Variants of a minibinder against peroxiredoxin

Target, peroxiredoxin: MKEAVAVLADQQESVSKKKMSIILYSGTVDKLTAAAILATGAAAMDMQVNIFLTFWGLLAHKKGAWQDPGQQKLSAEFAEYAPVMMEALQAGKVKPWIELVREAKELGDVNVYACGMTMDLFGLRLEDLEDIVSGVQGVTGFMAEAQDSSVTLFI

Starting binder: SFQPSKEDQELFEELQELNANLALAMKRLVKLEEYLAELSKNPGIRNSPGGKALAEHIRKKRERVESEARTLRELFRMWFEEMARKAQ

Folding the sequences together gives this model.
């Protein structure tokens, strides 16, 4: 019996875990949603996901920002779809991007880091950010983690 | 009254951990199946190399998960039977 348990444990551990790294620079709803969808898919594929929040991507993660209509903007190329997107969100046809991130974190190893330099630039502390933000990380630490990723994205 | 040995308790804890890992793998599998079902509404995507690759990945993952589930069920049964035997 003990030997059979060890064989099964080895089989579970033999699965190679690939990594996806995302630098999330944009703070528009379309870009935030795309990042969340990619993180969910990667987690479902047994990938580790690391998201590094910079500039507008970081500001979008301030507590309450995702609920503020004045901050819910689409990228310029999709600005004409803002009414359709708002109606879909209000009708419950589309989940908010932050709820998609929460689902991804439940599904797998999904980590969201705030850029320390950008935090300092905007005078932010970790407590000012939504609870999905795992911690603060420097660019060097993130790049060291990202360099062996199977997928690296700038959004 | 009978109590499992420390070795028996540690083995049971390992079985519980393996089962928790299987439960998570099932959650991931269900999510992938949802994605494939949605993508397959478009025959162009369903029949594409990417669509076929995803379907094959899901099929292999389901086979692995189902095989592991049968093995774990048998190992849990064997563990409880051994405890019952020791308690006599």
């Amino acid at each position: 019996m003990k030997e059979a348990v060890a064989v099964l444990a080895d089989q579970q551990e033999s699965v190679s875990k690939k990594k996806m790294s995302i630098i999330l620079y944009s703070g528009t709803v379309d870009k935030l949603t795309a990042a969340a969808i990619l993180a969910t898919g990667a987690a479902a594929m047994d990938m580790q996901v690391n998201i590094f929040l910079t500039f507008w991507g970081l500001l979008a993660h301030k507590k309450g920002a995702w609920q503020d209509p004045g901050q819910q903007k689409l990228s310029a190329e999709f600005a004409e779809y803002a009414p359709v997107m708002m109606e879909a969100l209000q009708a419950g046809k589309v989940k908010p991007w932050i709820e998609l991130v929460r689902e991804a974190k439940e599904l797998g190893d999904v980590n969201v880091y705030a850029c320390g330099m950008t935090m300092d630039l905007f005078g932010l502390r970790l407590e000012d950010l939504e609870d999905i933000v795992s911690g603060v990380q420097g660019v060097t630490g993130f790049m060291a983690e990202a360099q062996d990723s199977s997928v690296t994205l700038f959004i | 009254s009978f109590q499992p040995s420390k070795e028996d308790q540690e083995l049971f804890e390992e079985l519980q951990e393996l089962n928790a890992n299987l439960a998570l793998a099932m959650k991931r599998l269900v999510k992938l199946e949802e994605y494939l079902a949605e993508l397959s509404k478009n025959p162009g995507i369903r029949n594409s190399p990417g669509g076929k690759a995803l379907a094959e990945h899901i099929r292999k993952k389901r086979e692995r998960v189902e095989s592991e589930a049968r093995t774990l069920r048998e190992l849990f049964r064997m563990w409880f039977e051994e405890m019952a035997r020791k308690a006599q």

All structures and shifts in binding described here were predicted by a computational model, and none was measured.

Trial 1. The model suggested that N21H+L22N left affinity higher than at the start. On the binder's first helix, His21 kept the asparagine's hydrogen bond and packing with target Gln12, which position 22 still only grazed. Binder Arg28 shifted from target Ala44 and Asp46 toward Gly108, and binder Lys31 met target Glu106. Neither change could be credited alone, and the pair became the working design.

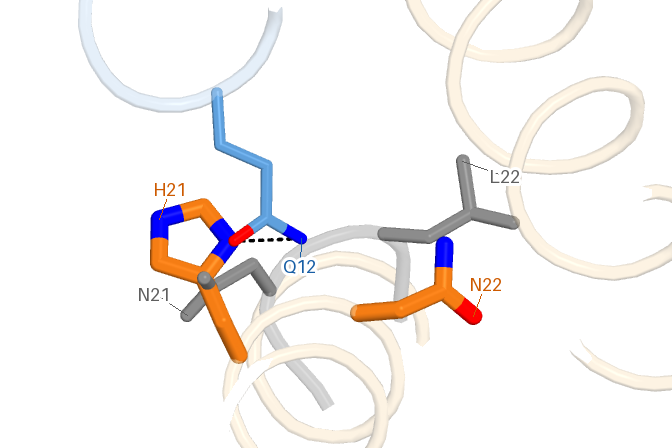
N21H+L22N beside target Gln12, with old side chains in gray, new ones in orange and the target in blue. Here and below, any dashes link polar atoms that lie close in one sampled model; the text follows the consensus of the predictions, so the two can differ.

Trial 2. The predicted interface after N22T+E68T was plausibly less stable than the working design's. Binder Thr22 gained a hydrogen bond to target Gln12, but the shorter Thr68, on the binder's third helix, lost its bond to that residue, as did binder Leu18. The new bond may not have repaid those losses.

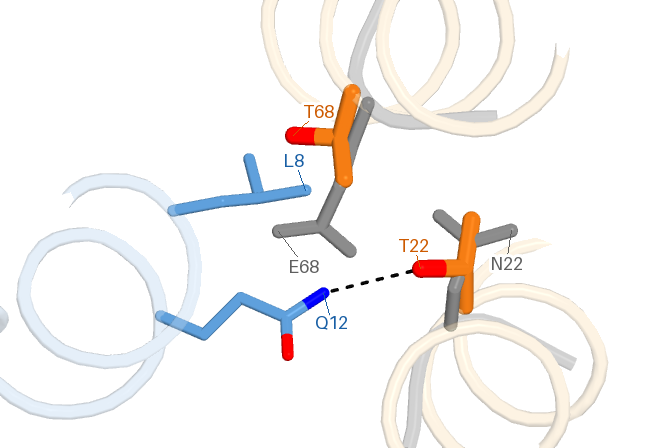
N22T+E68T with target Leu8 and Gln12.

Trial 3. H21N+L75S yielded a binder expected to grip less firmly than the working design. Binder position 21 kept its hold on target Gln12. On the third helix, however, Leu75 had rested against target Ala4 and Val5, and the small, polar serine reached neither, making it the likelier cause.

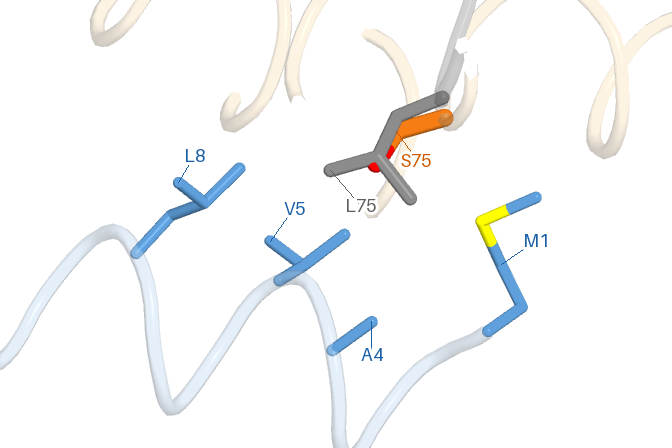
L75S with target Met1, Ala4, Val5 and Leu8.

Trial 4. With Y35F, the modelled association seemed to hold, and the change was not kept. Without its hydroxyl, the ring stayed on target Thr40 but left Ala44 and Leu107. Binder Arg28 also lost its hydrogen bond to the backbone of target Gly108, apparently at little cost.

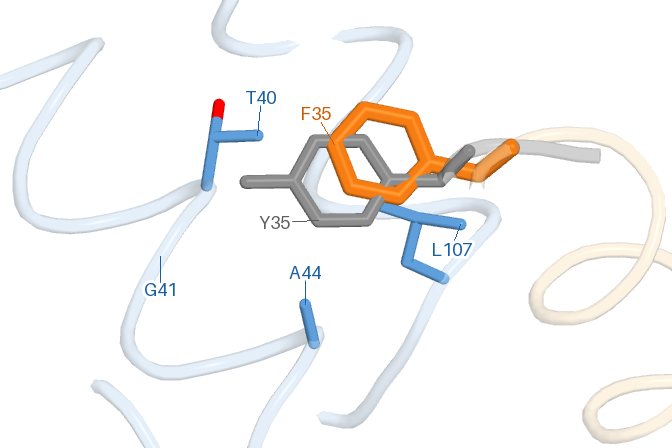
Y35F with target Thr40, Gly41, Ala44 and Leu107.

Trial 5. The model suggested that R28Y+L32Y left affinity far lower. On the binder's first helix, Tyr28 still touched target Leu107 but lost the arginine's packing and hydrogen bond with Gly108. Binder Tyr32 kept the leucine's contacts and added a hydrogen bond to target Asp46. Losing the arginine or accommodating two bulky rings could each have been responsible.

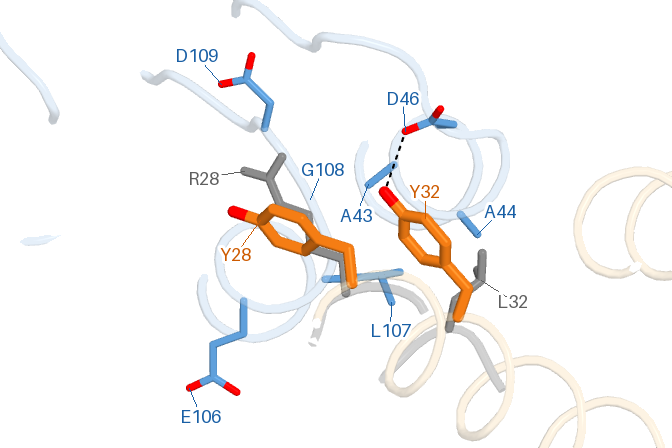
R28Y+L32Y near target Ala44, Asp46, Leu107 and Gly108.

Trial 6. After E14V, the computed interface was plausibly as stable as before. Valine lay against target Val5 as glutamate had, suggesting that this first-helix contact did not depend on charge. The working design kept Glu14.

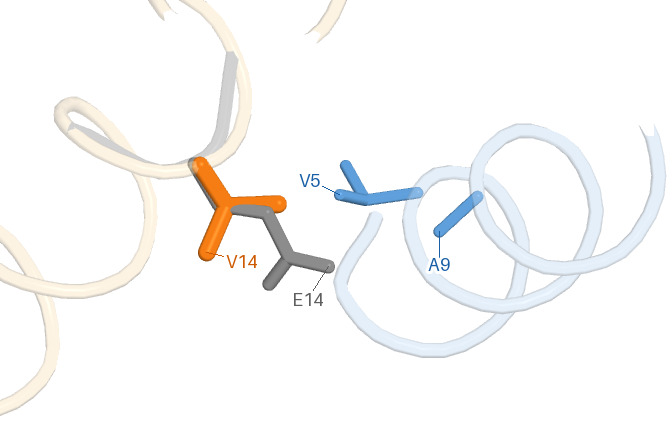
E14V with target Val5 and Ala9.

Trial 7. L18F gave a binder predicted to hold the target less firmly. Binder Leu18 had nestled against target Leu8, Ala9 and Gln12, with a backbone hydrogen bond to the last. Phenylalanine also reached target Val5 but lost that bond, while binder Leu15 and Glu68 came away from target Val5 and Gln12, respectively. The ring probably disturbed a close fit between helices.

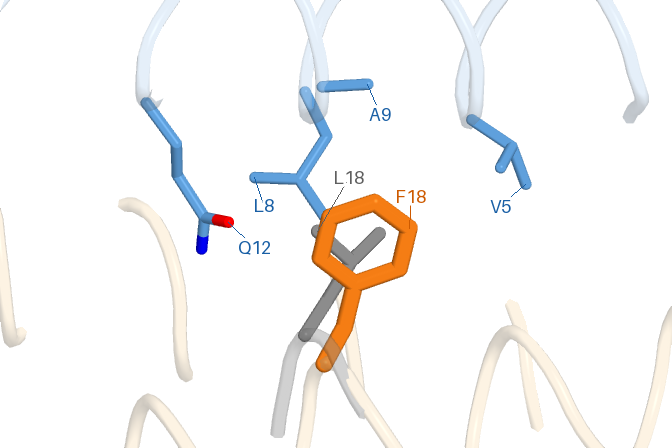
L18F with target Val5, Leu8, Ala9 and Gln12.

Trial 8. With L75E, the predicted association seemed to deteriorate. Glutamate kept the leucine's contact with target Ala4 but traded Val5 for Met1, and binder Glu68 left target Leu8. A carboxylate was probably a poor match for this nonpolar face.

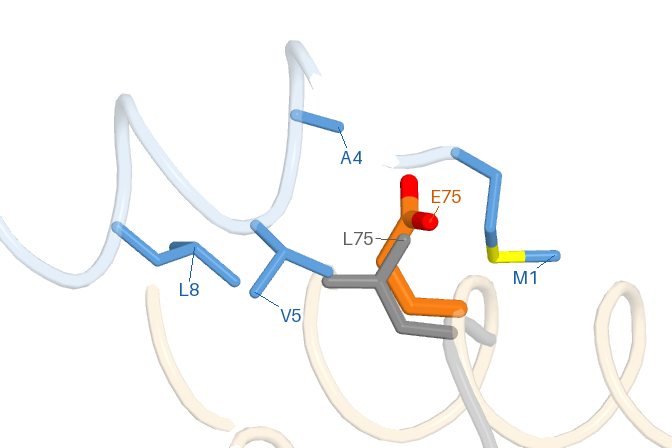
L75E with target Met1, Ala4, Val5 and Leu8.

Trial 9. The model suggested that M78Y left affinity about where it was. Binder Met78, late in the third helix, had leaned on target Met1, which tyrosine only brushed. That contact appeared to matter little, and the methionine stayed.

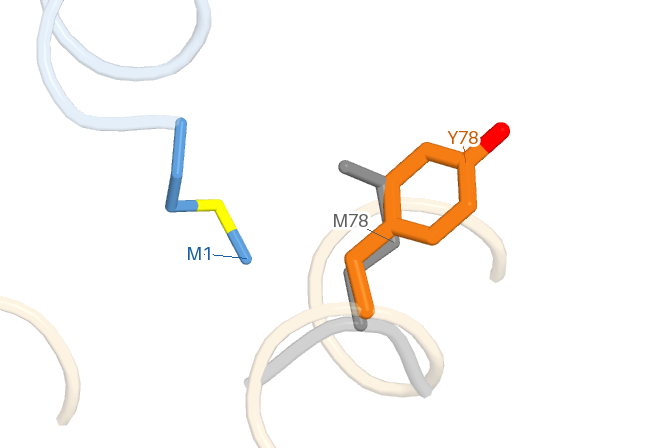
M78Y beside target Met1.

Trial 10. The modelled interface after L15V+L18Y was plausibly less stable. Binder Val15 scarcely reached target Val5, which the longer leucine had covered. Binder Tyr18 picked up that residue but, like phenylalanine, lost the backbone hydrogen bond to target Gln12. Binder Leu11 also left target Val5. This again suggested crowding by a ring, although the valine may have contributed.

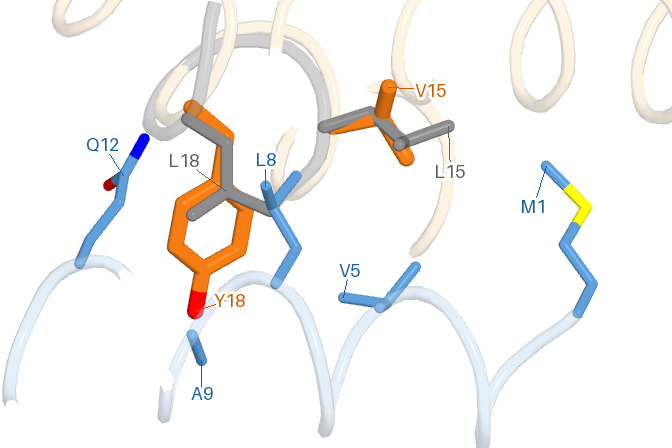
L15V+L18Y with target Met1, Val5, Leu8, Ala9 and Gln12.

Trial 11. R28G+K61E yielded a binder expected to grip far less firmly. It could not be placed reliably on the target, so its new contacts were unknown. Glycine removed the side chain that had engaged target Leu107 and Gly108, while glutamate reversed the charge that had paired the third helix with target Asp46. Either could have been damaging.

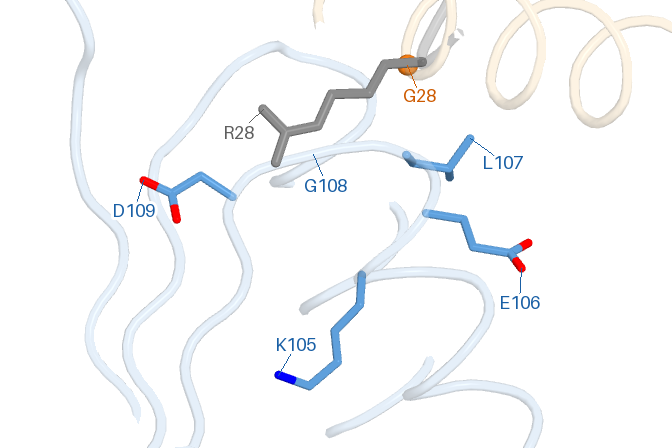
R28G, laid onto the earlier design's pose, near target Glu106, Leu107 and Gly108.

Trial 12. With L32G, the computed association seemed to improve, and the change entered the working design. Leucine had sat against target Ala44 and Leu107, whereas glycine only skimmed the latter. In exchange, binder Lys31 met target Leu107, binder His57 hydrogen-bonded to the backbone of target Met45, and binder Arg64 reached target Val15. Removing bulk may have let both helices settle closer.

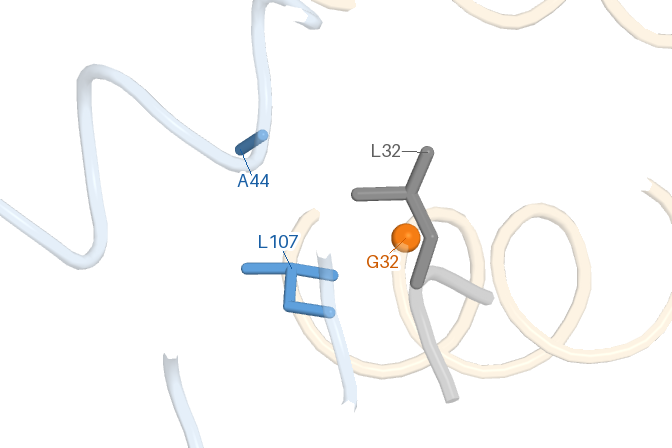
L32G with target Ala44 and Leu107.

Trial 13. By the model's estimate, E17R left affinity essentially unchanged. Binder Glu17, on the first helix, had no lasting target contact, and arginine merely grazed target Ala9, consistent with a peripheral position. The working design stayed as it was.

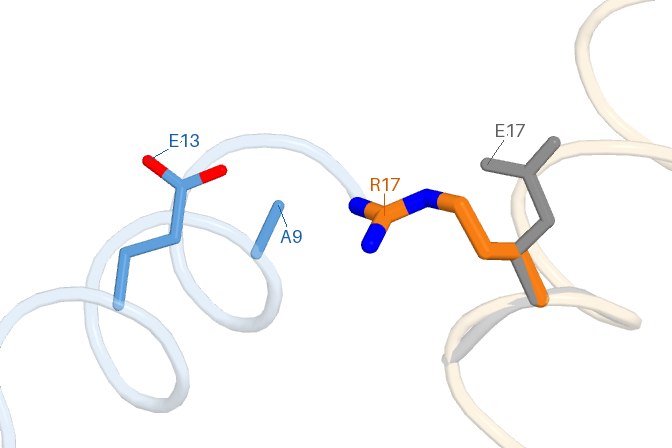
E17R with target Ala9 and Glu13.

Trial 14. After E17R+H21N+Y35F+L75F, the predicted interface was plausibly more stable, and all four changes were carried forward. Binder Phe75 kept the leucine's contacts with target Ala4 and Val5 and added Leu8, while binder Phe35 added target Leu107 to Thr40 and Ala44. Binder Asn21 preserved the bond to target Gln12, and binder Arg17 only brushed target Ala9 and Glu13. Binder Leu18 lost some packing but kept its backbone hydrogen bond. Wider nonpolar coverage at position 75 was a reasonable explanation, since E17R and Y35F had each been neutral earlier, but L75F was never tried alone.

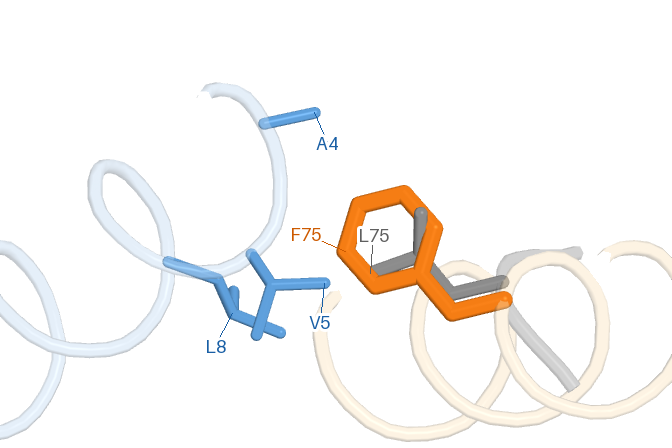
L75F with target Ala4, Val5 and Leu8.

Trial 15. L11F+L18T produced a binder predicted to hold far less firmly than the working design. No dependable arrangement of the complex emerged. Binder Leu11 had covered target Met1 and Val5, and binder Leu18 had met target Ala9 and Gln12. Added bulk at one site, or a short, polar, beta-branched residue at the other, may have spoiled the first helix's fit.

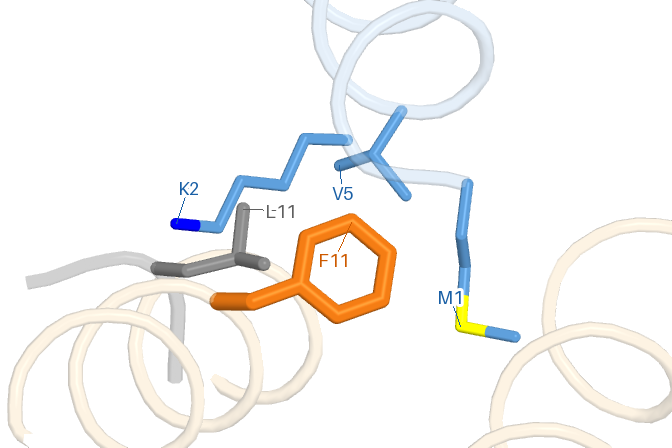
L11F with target Met1, Lys2 and Val5.

Trial 16. With H57W+M78L, the modelled association seemed to deteriorate sharply. Binder Trp57 still touched target Met45 but lost the histidine's hydrogen bonds to that residue's backbone and to target Asp46. Binder Leu54 and Thr71 also left target Ala44 and Leu8, respectively. Because binder Leu78 preserved the contact with target Met1, tryptophan was the likelier cause, though it was not isolated.

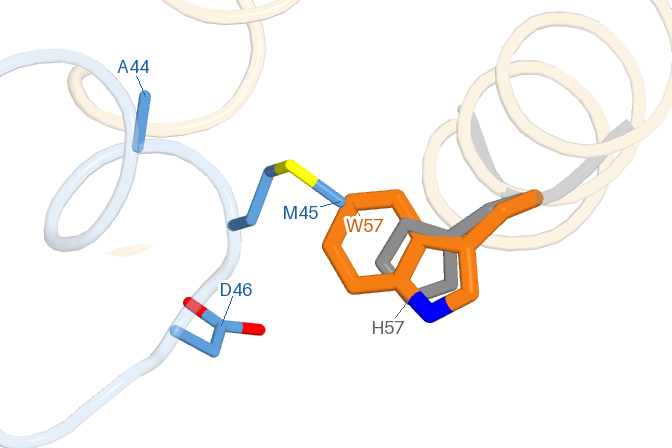
H57W with target Ala44, Met45 and Asp46, the old binder laid onto the new pose.

The best design came from trial 14 and differed from the start by E17R+L22N+L32G+Y35F+L75F, position 21 having returned to asparagine. It was predicted to bind far better than the start, through a confidently modelled interface.

Final binder: SFQPSKEDQELFEELQRLNANNALAMKRLVKGEEFLAELSKNPGIRNSPGGKALAEHIRKKRERVESEARTLREFFRMWFEEMARKAQ

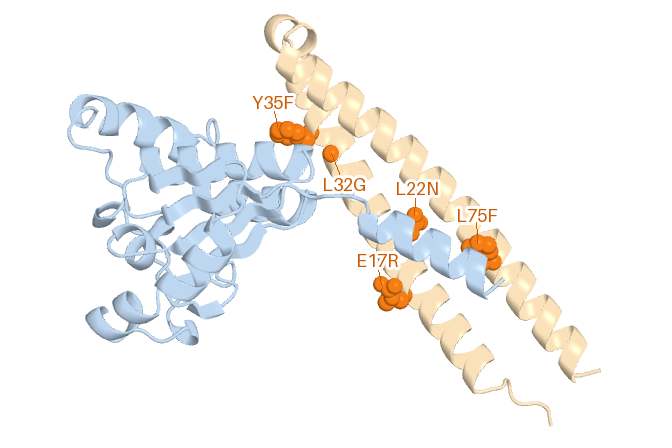
The final complex, with the target in pale blue, the binder in pale orange and side chains that differ from the start as orange spheres.

Against target Met1, Ala4, Val5, Leu8 and Ala9, the predictions favored a nonpolar binder face, with leucines at 11, 15 and 18 and a large hydrophobic residue at 75, phenylalanine in the best design. Target Gln12 was best served by hydrogen bonds from binder Glu68 and an asparagine or histidine at 21. Around target Ala44, Met45, Asp46 and Leu107, they favored a binder with Gly32 leaving room, Arg28 and Lys31 supplying long side chains, an aromatic ring at 35, His57 for hydrogen bonding and Lys61 for a salt bridge. Binder positions 14, 17 and 78 tolerated the single changes tried. The predictions argued against an aromatic ring at 18 and a negative charge at 75. On the weaker evidence of paired changes, they also discouraged serine at 75, threonine at 18 or 68, added bulk at 11, 32 or 57, and giving up the binder's Arg28 or Lys61.